# Shaping a minibinder for ORF084 of Staphylococcus phage Twort

A phenylalanine near the C-terminus of ORF084 is the landmark of this site, with three side chains of the starting binder resting against it. Beyond it, the target's helices offer a strip of leucines, isoleucines and methionine, bordered by charged residues. The binder, 74 residues long, lays its first helix along this strip.

Target sequence: MSKLDLLKDIDIVEYLEERDVVEGVVGKHNVTVRKVLDSEYVITVEGVKYEKVEGFDLLVELYQIKYFTKEDMNKKLEKISSDIQKVKLEKELREELNSLLKGIEENLVHIKALLLTSEEQGYTQNLFKLNTGYESIKIMNDIIKFIKHK

Starting binder: MTAEEERELARLVWRLAIVAEGSLFFENPPEIEETDPELAELYYEEPETLEEGRELMRRYRELLREFKARRAAQ

The predicted pose of the binder on its target:
Amino acid sequence: MSKLDLLKDIDIVEYLEERDVVEGVVGKHNVTVRKVLDSEYVITVEGVKYEKVEGFDLLVELYQIKYFTKEDMNKKLEKISSDIQKVKLEKELREELNSLLKGIEENLVHIKALLLTSEEQGYTQNLFKLNTGYESIKIMNDIIKFIKHK
Amino acid sequence: MTAEEERELARLVWRLAIVAEGSLFFENPPEIEETDPELAELYYEEPETLEEGRELMRRYRELLREFKARRAAQ
Repeated sequence: MSKLDLLKDIDIVEYLEERDVVEGVVGKHNVTVRKVLDSEYVITVEGVKYEKVEGFDLLVELYQIKYFTKEDMNKKLEKISSDIQKVKLEKELREELNSLLKGIEENLVHIKALLLTSEEQGYTQNLFKLNTGYESIKIMNDIIKFIKHK
Repeated sequence: MTAEEERELARLVWRLAIVAEGSLFFENPPEIEETDPELAELYYEEPETLEEGRELMRRYRELLREFKARRAAQ
């Protein structure tokens, strides 16, 4: 029996307009989202209360849970930057990874700002961009892990 | 590094470049295939070496720059 994927199967904000709670999955995690006020939600991940979020921050937080669990994204980006400096790399590849990381950071700031100001019609496209932005951070981690494993 | 390891690394770095630098502009691949087919076709490239990956990244960045310039002029 498949569980409801809260990011793929529904528009969770719209779904919770008429409901107080929804249970399902985000990535590999069991997640419950409870509406406590009209635009205020509580997220529970694997039975542990995670945090209270407002409005469009709900979707940003669920995408972070999909890729980074509960980690602070700024701390994650700082660790990636530090790891790029520490791992043994050809000079040209290190410069390229640093350039790509800077681009990722700038794009994520921009995408989050767009999500906070989006009209309904642009919202889905901006969520797609956010998901691919987080995917790029995961790929960067996979590259670092690949190099360290050597 | 073995040839297989280099190929895997080159493909990871190339995938990163596509997602990191193009994600804001490739939200609708079918639409891009109609308007900018060369850019869309690079999405399917799979480099075998780090050098090939760097060449793909140079071409990709050139096409992205042209794409951004055309869109800004509209």

All structures and binding outcomes here are computed predictions, with no affinity measurements behind them. Each design makes changes to the binder and is compared with the reference, the best design so far.

## Along the binder's first helix

Problem: Can the F26->Y design out-bind the reference?

Solution: No, a tie is predicted. Binder F26, late in the first helix, only grazes target F128, and tyrosine makes no lasting contact. The added hydroxyl seems to have little to act on, and the reference stands.

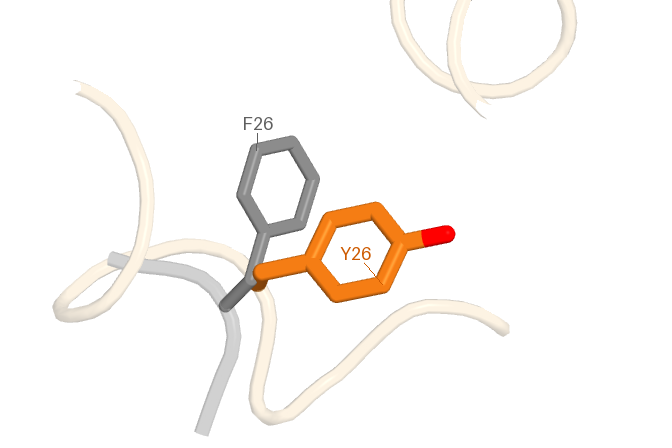
F26->Y has no target residue near enough to draw; in these close-ups the old side chain is gray, the new one orange and the target's residues blue. These views use one predicted model apiece and draw its polar contacts as dashes; only those that persist from model to model count as bonds in the text.

Problem: Will the target be bound less tightly after L16->Q?

Solution: Yes, far less tightly, by prediction. Binder L16 sits mid-helix against target L100, S136, I139, M140 and I143. With glutamine, no reliable complex emerges, probably because a polar amide gives up water for mostly greasy neighbours. Leucine stays.

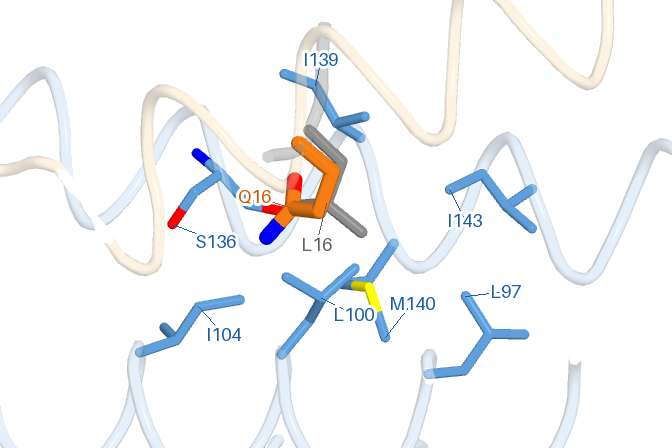
L16->Q is shown with target L100, S136, I139, M140 and I143.

Problem: Frankly, is L9->E bad news for binding?

Solution: Yes, predicted binding suffers badly. Binder L9, two turns earlier, leans on the landmark, target F146. The glutamate design finds no dependable placement, plausibly because a charge is costly against this nonpolar surface. It is set aside.

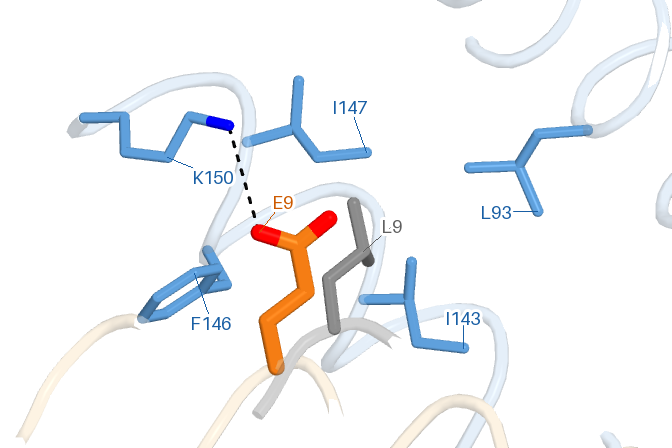
L9->E appears beside target L93, I143, F146 and I147.

## The two ends of the helix

Problem: Does the E5->Y design lose or gain affinity?

Solution: It gains predicted affinity. Near the binder's N-terminus, glutamate touches target F146, while tyrosine reaches both F146 and K150. A ring likely suits the phenylalanine and the lysine's hydrocarbon stem. At the far end, binder P29 picks up target Q125 and F128, while binder E27 loosens from target K129, so the gain may not be wholly local. This becomes the reference.

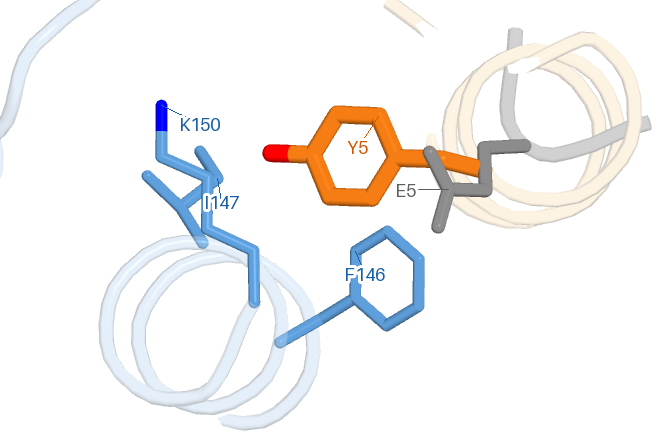
E5->Y is drawn with target F146, I147 and K150.

Problem: What does Y5->T + R15->W + P29->V do to predicted binding?

Solution: Decline. Threonine still meets target F146 and K150, though with a smaller side chain. Tryptophan settles on target I139, which arginine only brushed. Valine, in the binder's second helix, loses proline's contacts with target Q125 and F128. Lost surface at either end may be responsible, but no single change can be blamed, and none is kept.

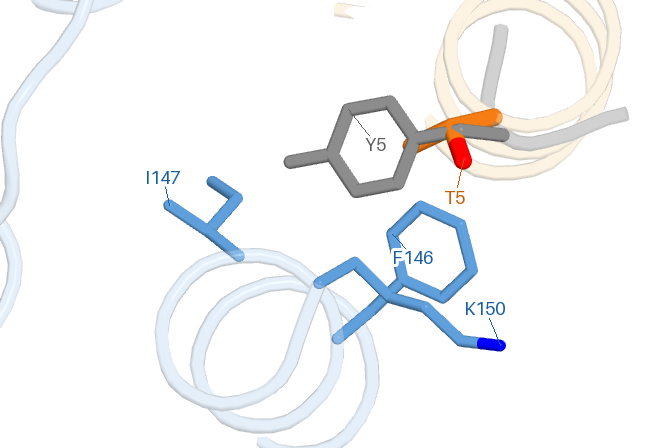
Y5->T is shown near target F146, I147 and K150.

Problem: Can L9->F + F26->L + E27->D bind better than the reference?

Solution: No, it is predicted to fall far short, with no trustworthy arrangement on the target. In the reference, binder L9 fits against target F146 and I147, binder F26 hydrogen-bonds to target K129 through backbone, and binder E27 skims target Q125 and K129. Phenylalanine may crowd position 9, though the other changes could also matter. All are dropped.

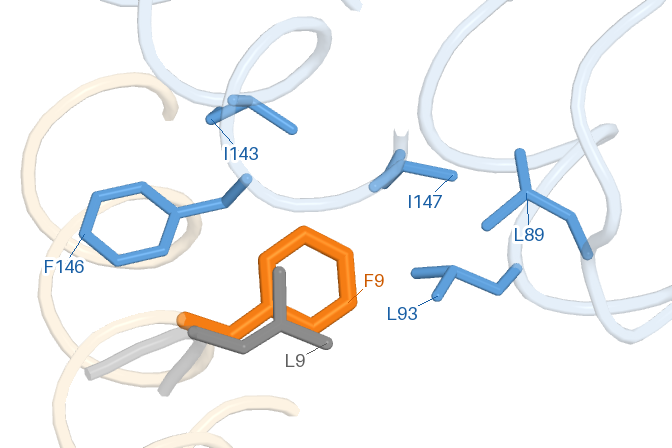
L9->F is displayed among target L89, L93, I143, F146 and I147.

## The central patch and the F128 end

Problem: Will the grip on the target weaken after L16->D + I18->F + V19->E?

Solution: Yes, the predicted loss is large, and no credible complex forms. Binder I18 has no steady partner, but L16 fills the central patch and V19 lies against target T132, E135, S136 and I139. Two carboxylates facing this surface, one beside target E135, are the likely trouble. The reference holds.

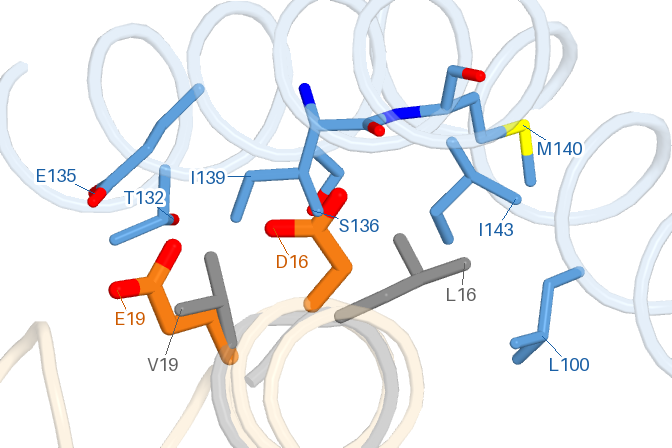
L16->D + V19->E is laid onto the earlier design's pose, with target L100, T132, E135, S136 and I139.

Problem: Does L16->H spell trouble for binding?

Solution: Yes, modelled binding drops sharply. Leucine's fit between target L100, I139, M140 and I143 gives way to an uncertain placement. Histidine's flat, polar ring presumably matches neither the shape nor the chemistry of the patch, and it is not adopted.

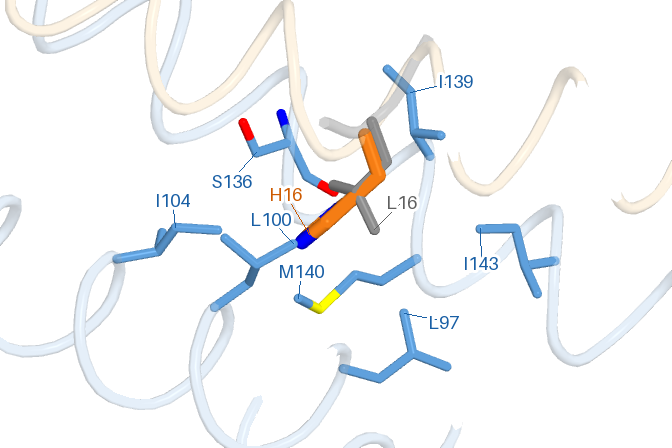
L16->H is laid onto the earlier design's pose, among target L100, I139, M140 and I143.

Problem: With Y5 in place, does F26->Y lose or gain affinity?

Solution: Neither, as predicted. The backbone hydrogen bond to target K129 is replaced by tyrosine resting on target F128. Meanwhile binder S23 leaves target T132, and binder P29 leaves target Q125 and F128. The exchanges appear to cancel, so F26 remains.

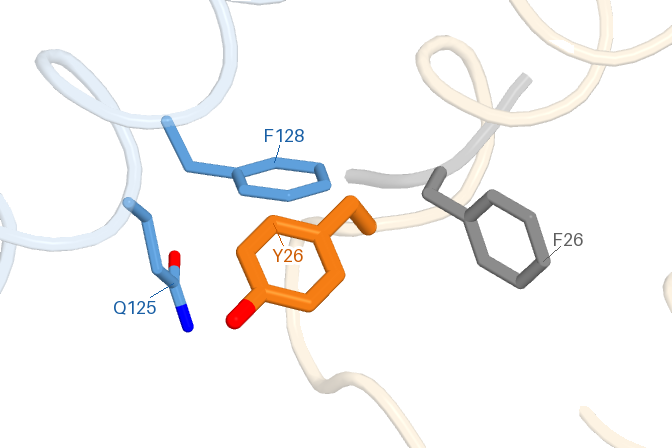
F26->Y is drawn with target Q125 and F128.

Problem: What verdict sums up the predicted effect of L24->E + E27->Y?

Solution: Improvement. Binder position 24 moves from target N107 to K129, whose positive charge suits glutamate. At the helix's end, E27 only skims target Q125 and K129, whereas tyrosine lies against T124, Q125 and F128, taking over surface that binder P29 gives up. Charge pairing and ring packing may both help. The pair enters the reference.

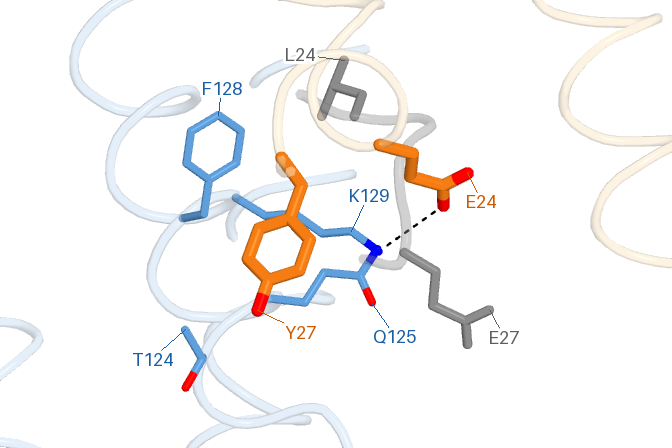
L24->E + E27->Y is shown with target T124, Q125, F128 and K129, the old binder laid onto the new pose.

Problem: Can the L16->Y design outdo the reference?

Solution: No, its predicted binding is far weaker. Tyrosine keeps leucine's partners, adds target I104 and hydrogen-bonds to the backbone of target L101. However, binder A20 loses its backbone hydrogen bond to target S136, and binder R54 stops pressing on target E92. The larger ring may unseat the helix, so extra contacts need not mean a better fit. Leucine is retained.

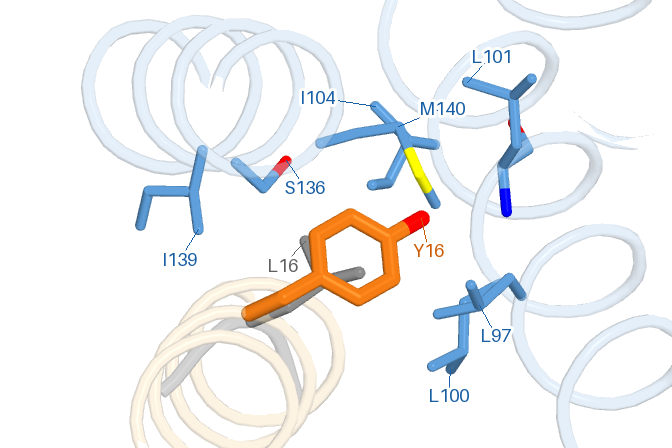
L16->Y appears with target L100, L101, I104, S136, I139 and M140.

## The core and its flanks

Problem: Will the target be held less tightly after L12->K + A17->V + Y60->A?

Solution: No, more tightly, according to the prediction. Lysine touches target I143 and F146 as leucine did, presumably through its hydrocarbon stem. Valine, like alanine, only grazes target L100, and position 60, in the binder's fourth helix, has no steady contact either way. The contacts do not explain the gain. All three changes are carried forward.

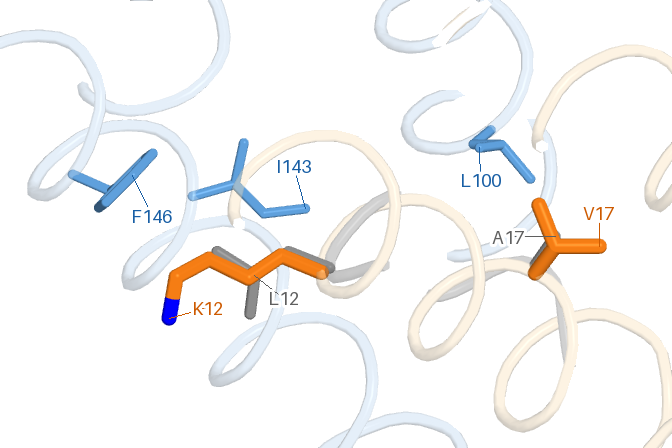
L12->K + A17->V is displayed with target L100, I143 and F146.

Problem: Is L16->Y + E24->A + M57->A bad news for binding?

Solution: Yes, computed binding suffers greatly. Tyrosine touches target L100, I104 and S136 but misses I139, M140 and I143. The alanines remove binder E24's salt bridge to target K129 and binder M57's contact with target E96. Binder V13 and A20 also lose contacts, though binder R54 gains a salt bridge to target E96. L16->Y alone was already costly, so the alanines' share is unclear. Nothing is kept.

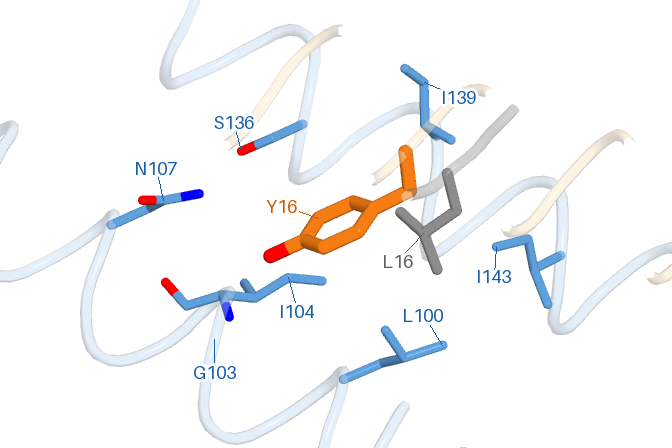
L16->Y is shown among target L100, I104, S136, I139 and I143.

Problem: Does A20->G + E21->Q + E24->R lose or gain affinity?

Solution: It loses predicted affinity. Glycine gives up alanine's contact with target I104 and backbone hydrogen bond to target S136. Glutamine removes a like charge near target E96 but also leaves target L100. Arginine replaces the salt bridge to target K129 with a glancing approach between positive charges. Binder R54 takes over target E96 from binder R61, and binder V13 leaves target L93. The losses seem to outweigh any relief, and the reference stays.

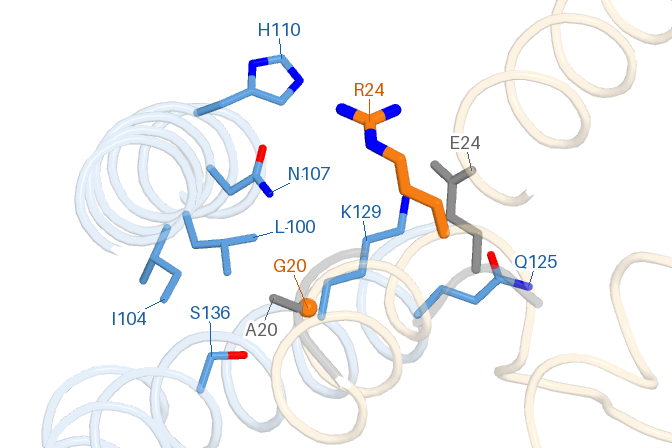
A20->G + E24->R is drawn with target I104, N107, K129 and S136.

Problem: What is the predicted binding consequence of R15->A?

Solution: None. Binder R15 forms a salt bridge with target E135, whereas alanine only brushes target I139. A charge pair at the rim may earn little because water competes for both partners. The reference keeps arginine.

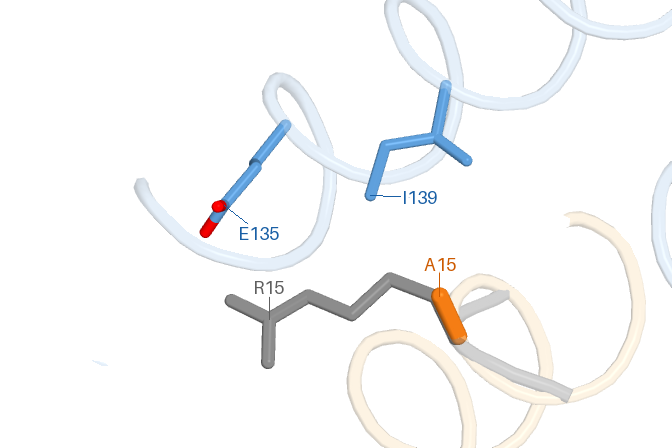
R15->A appears beside target E135 and I139.

Problem: Can E8->L + L16->I out-bind the reference?

Solution: No, it is predicted to fall far behind. Binder L8 touches target F146 just as glutamate did. Isoleucine keeps target L100, I139 and M140 but loses S136 and I143, perhaps because it branches closer to the backbone. New contacts from binder K12 to target D142 and binder L50 to target L93 do not compensate. Position 16 is the likelier cause, though it is not isolated here. Both changes are dropped.

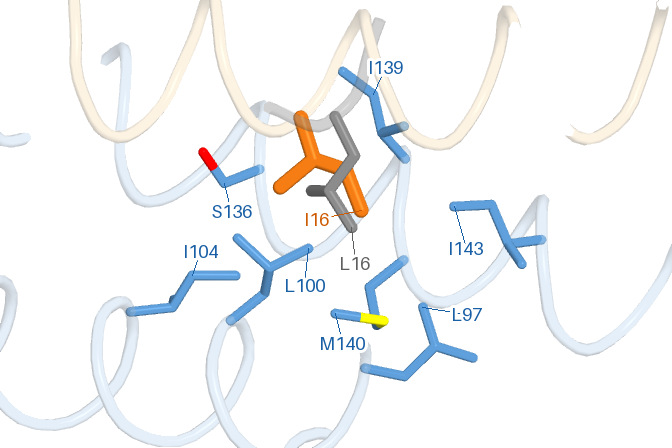
L16->I is shown with target L100, S136, I139, M140 and I143.

## The assembled interface

The best design carries E5->Y + L12->K + A17->V + L24->E + E27->Y + Y60->A. It is predicted to bind far better than the start, with a confidently modelled interface.

Final binder: MTAEYERELARKVWRLVIVAEGSEFFYNPPEIEETDPELAELYYEEPETLEEGRELMRRARELLREFKARRAAQ

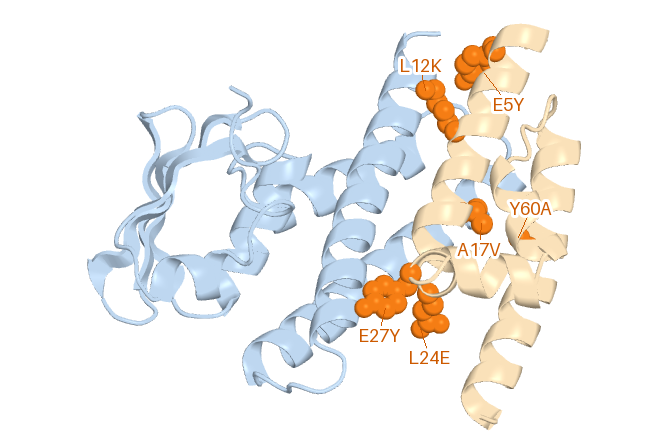
The whole final complex has the target in pale blue, the binder in pale orange and the side chains that differ from the start as orange spheres.

## What the target wants

The predictions favor a helix with a snug nonpolar centre. Binder position 16 calls for leucine against target L100, I139, M140 and I143; every design with a polar, charged, aromatic or differently branched replacement fares far worse. Leucine is also favored at 9, against target L93, F146 and I147. V19 and A20 complete the core, although neither is tested alone.

At the ends, the models favor tyrosine at 5, on target F146 and K150, and the combination of glutamate at 24, facing target K129, with tyrosine at 27, on target F128. The binder's fourth helix meets acidic target E90, E92 and E96 with R54 and R61, whose individual value is untested. Positions 15 and 26 tolerate the single changes tried.

The predictions argue against burying charge in the core, enlarging its leucines, or trading a close fit for additional contacts.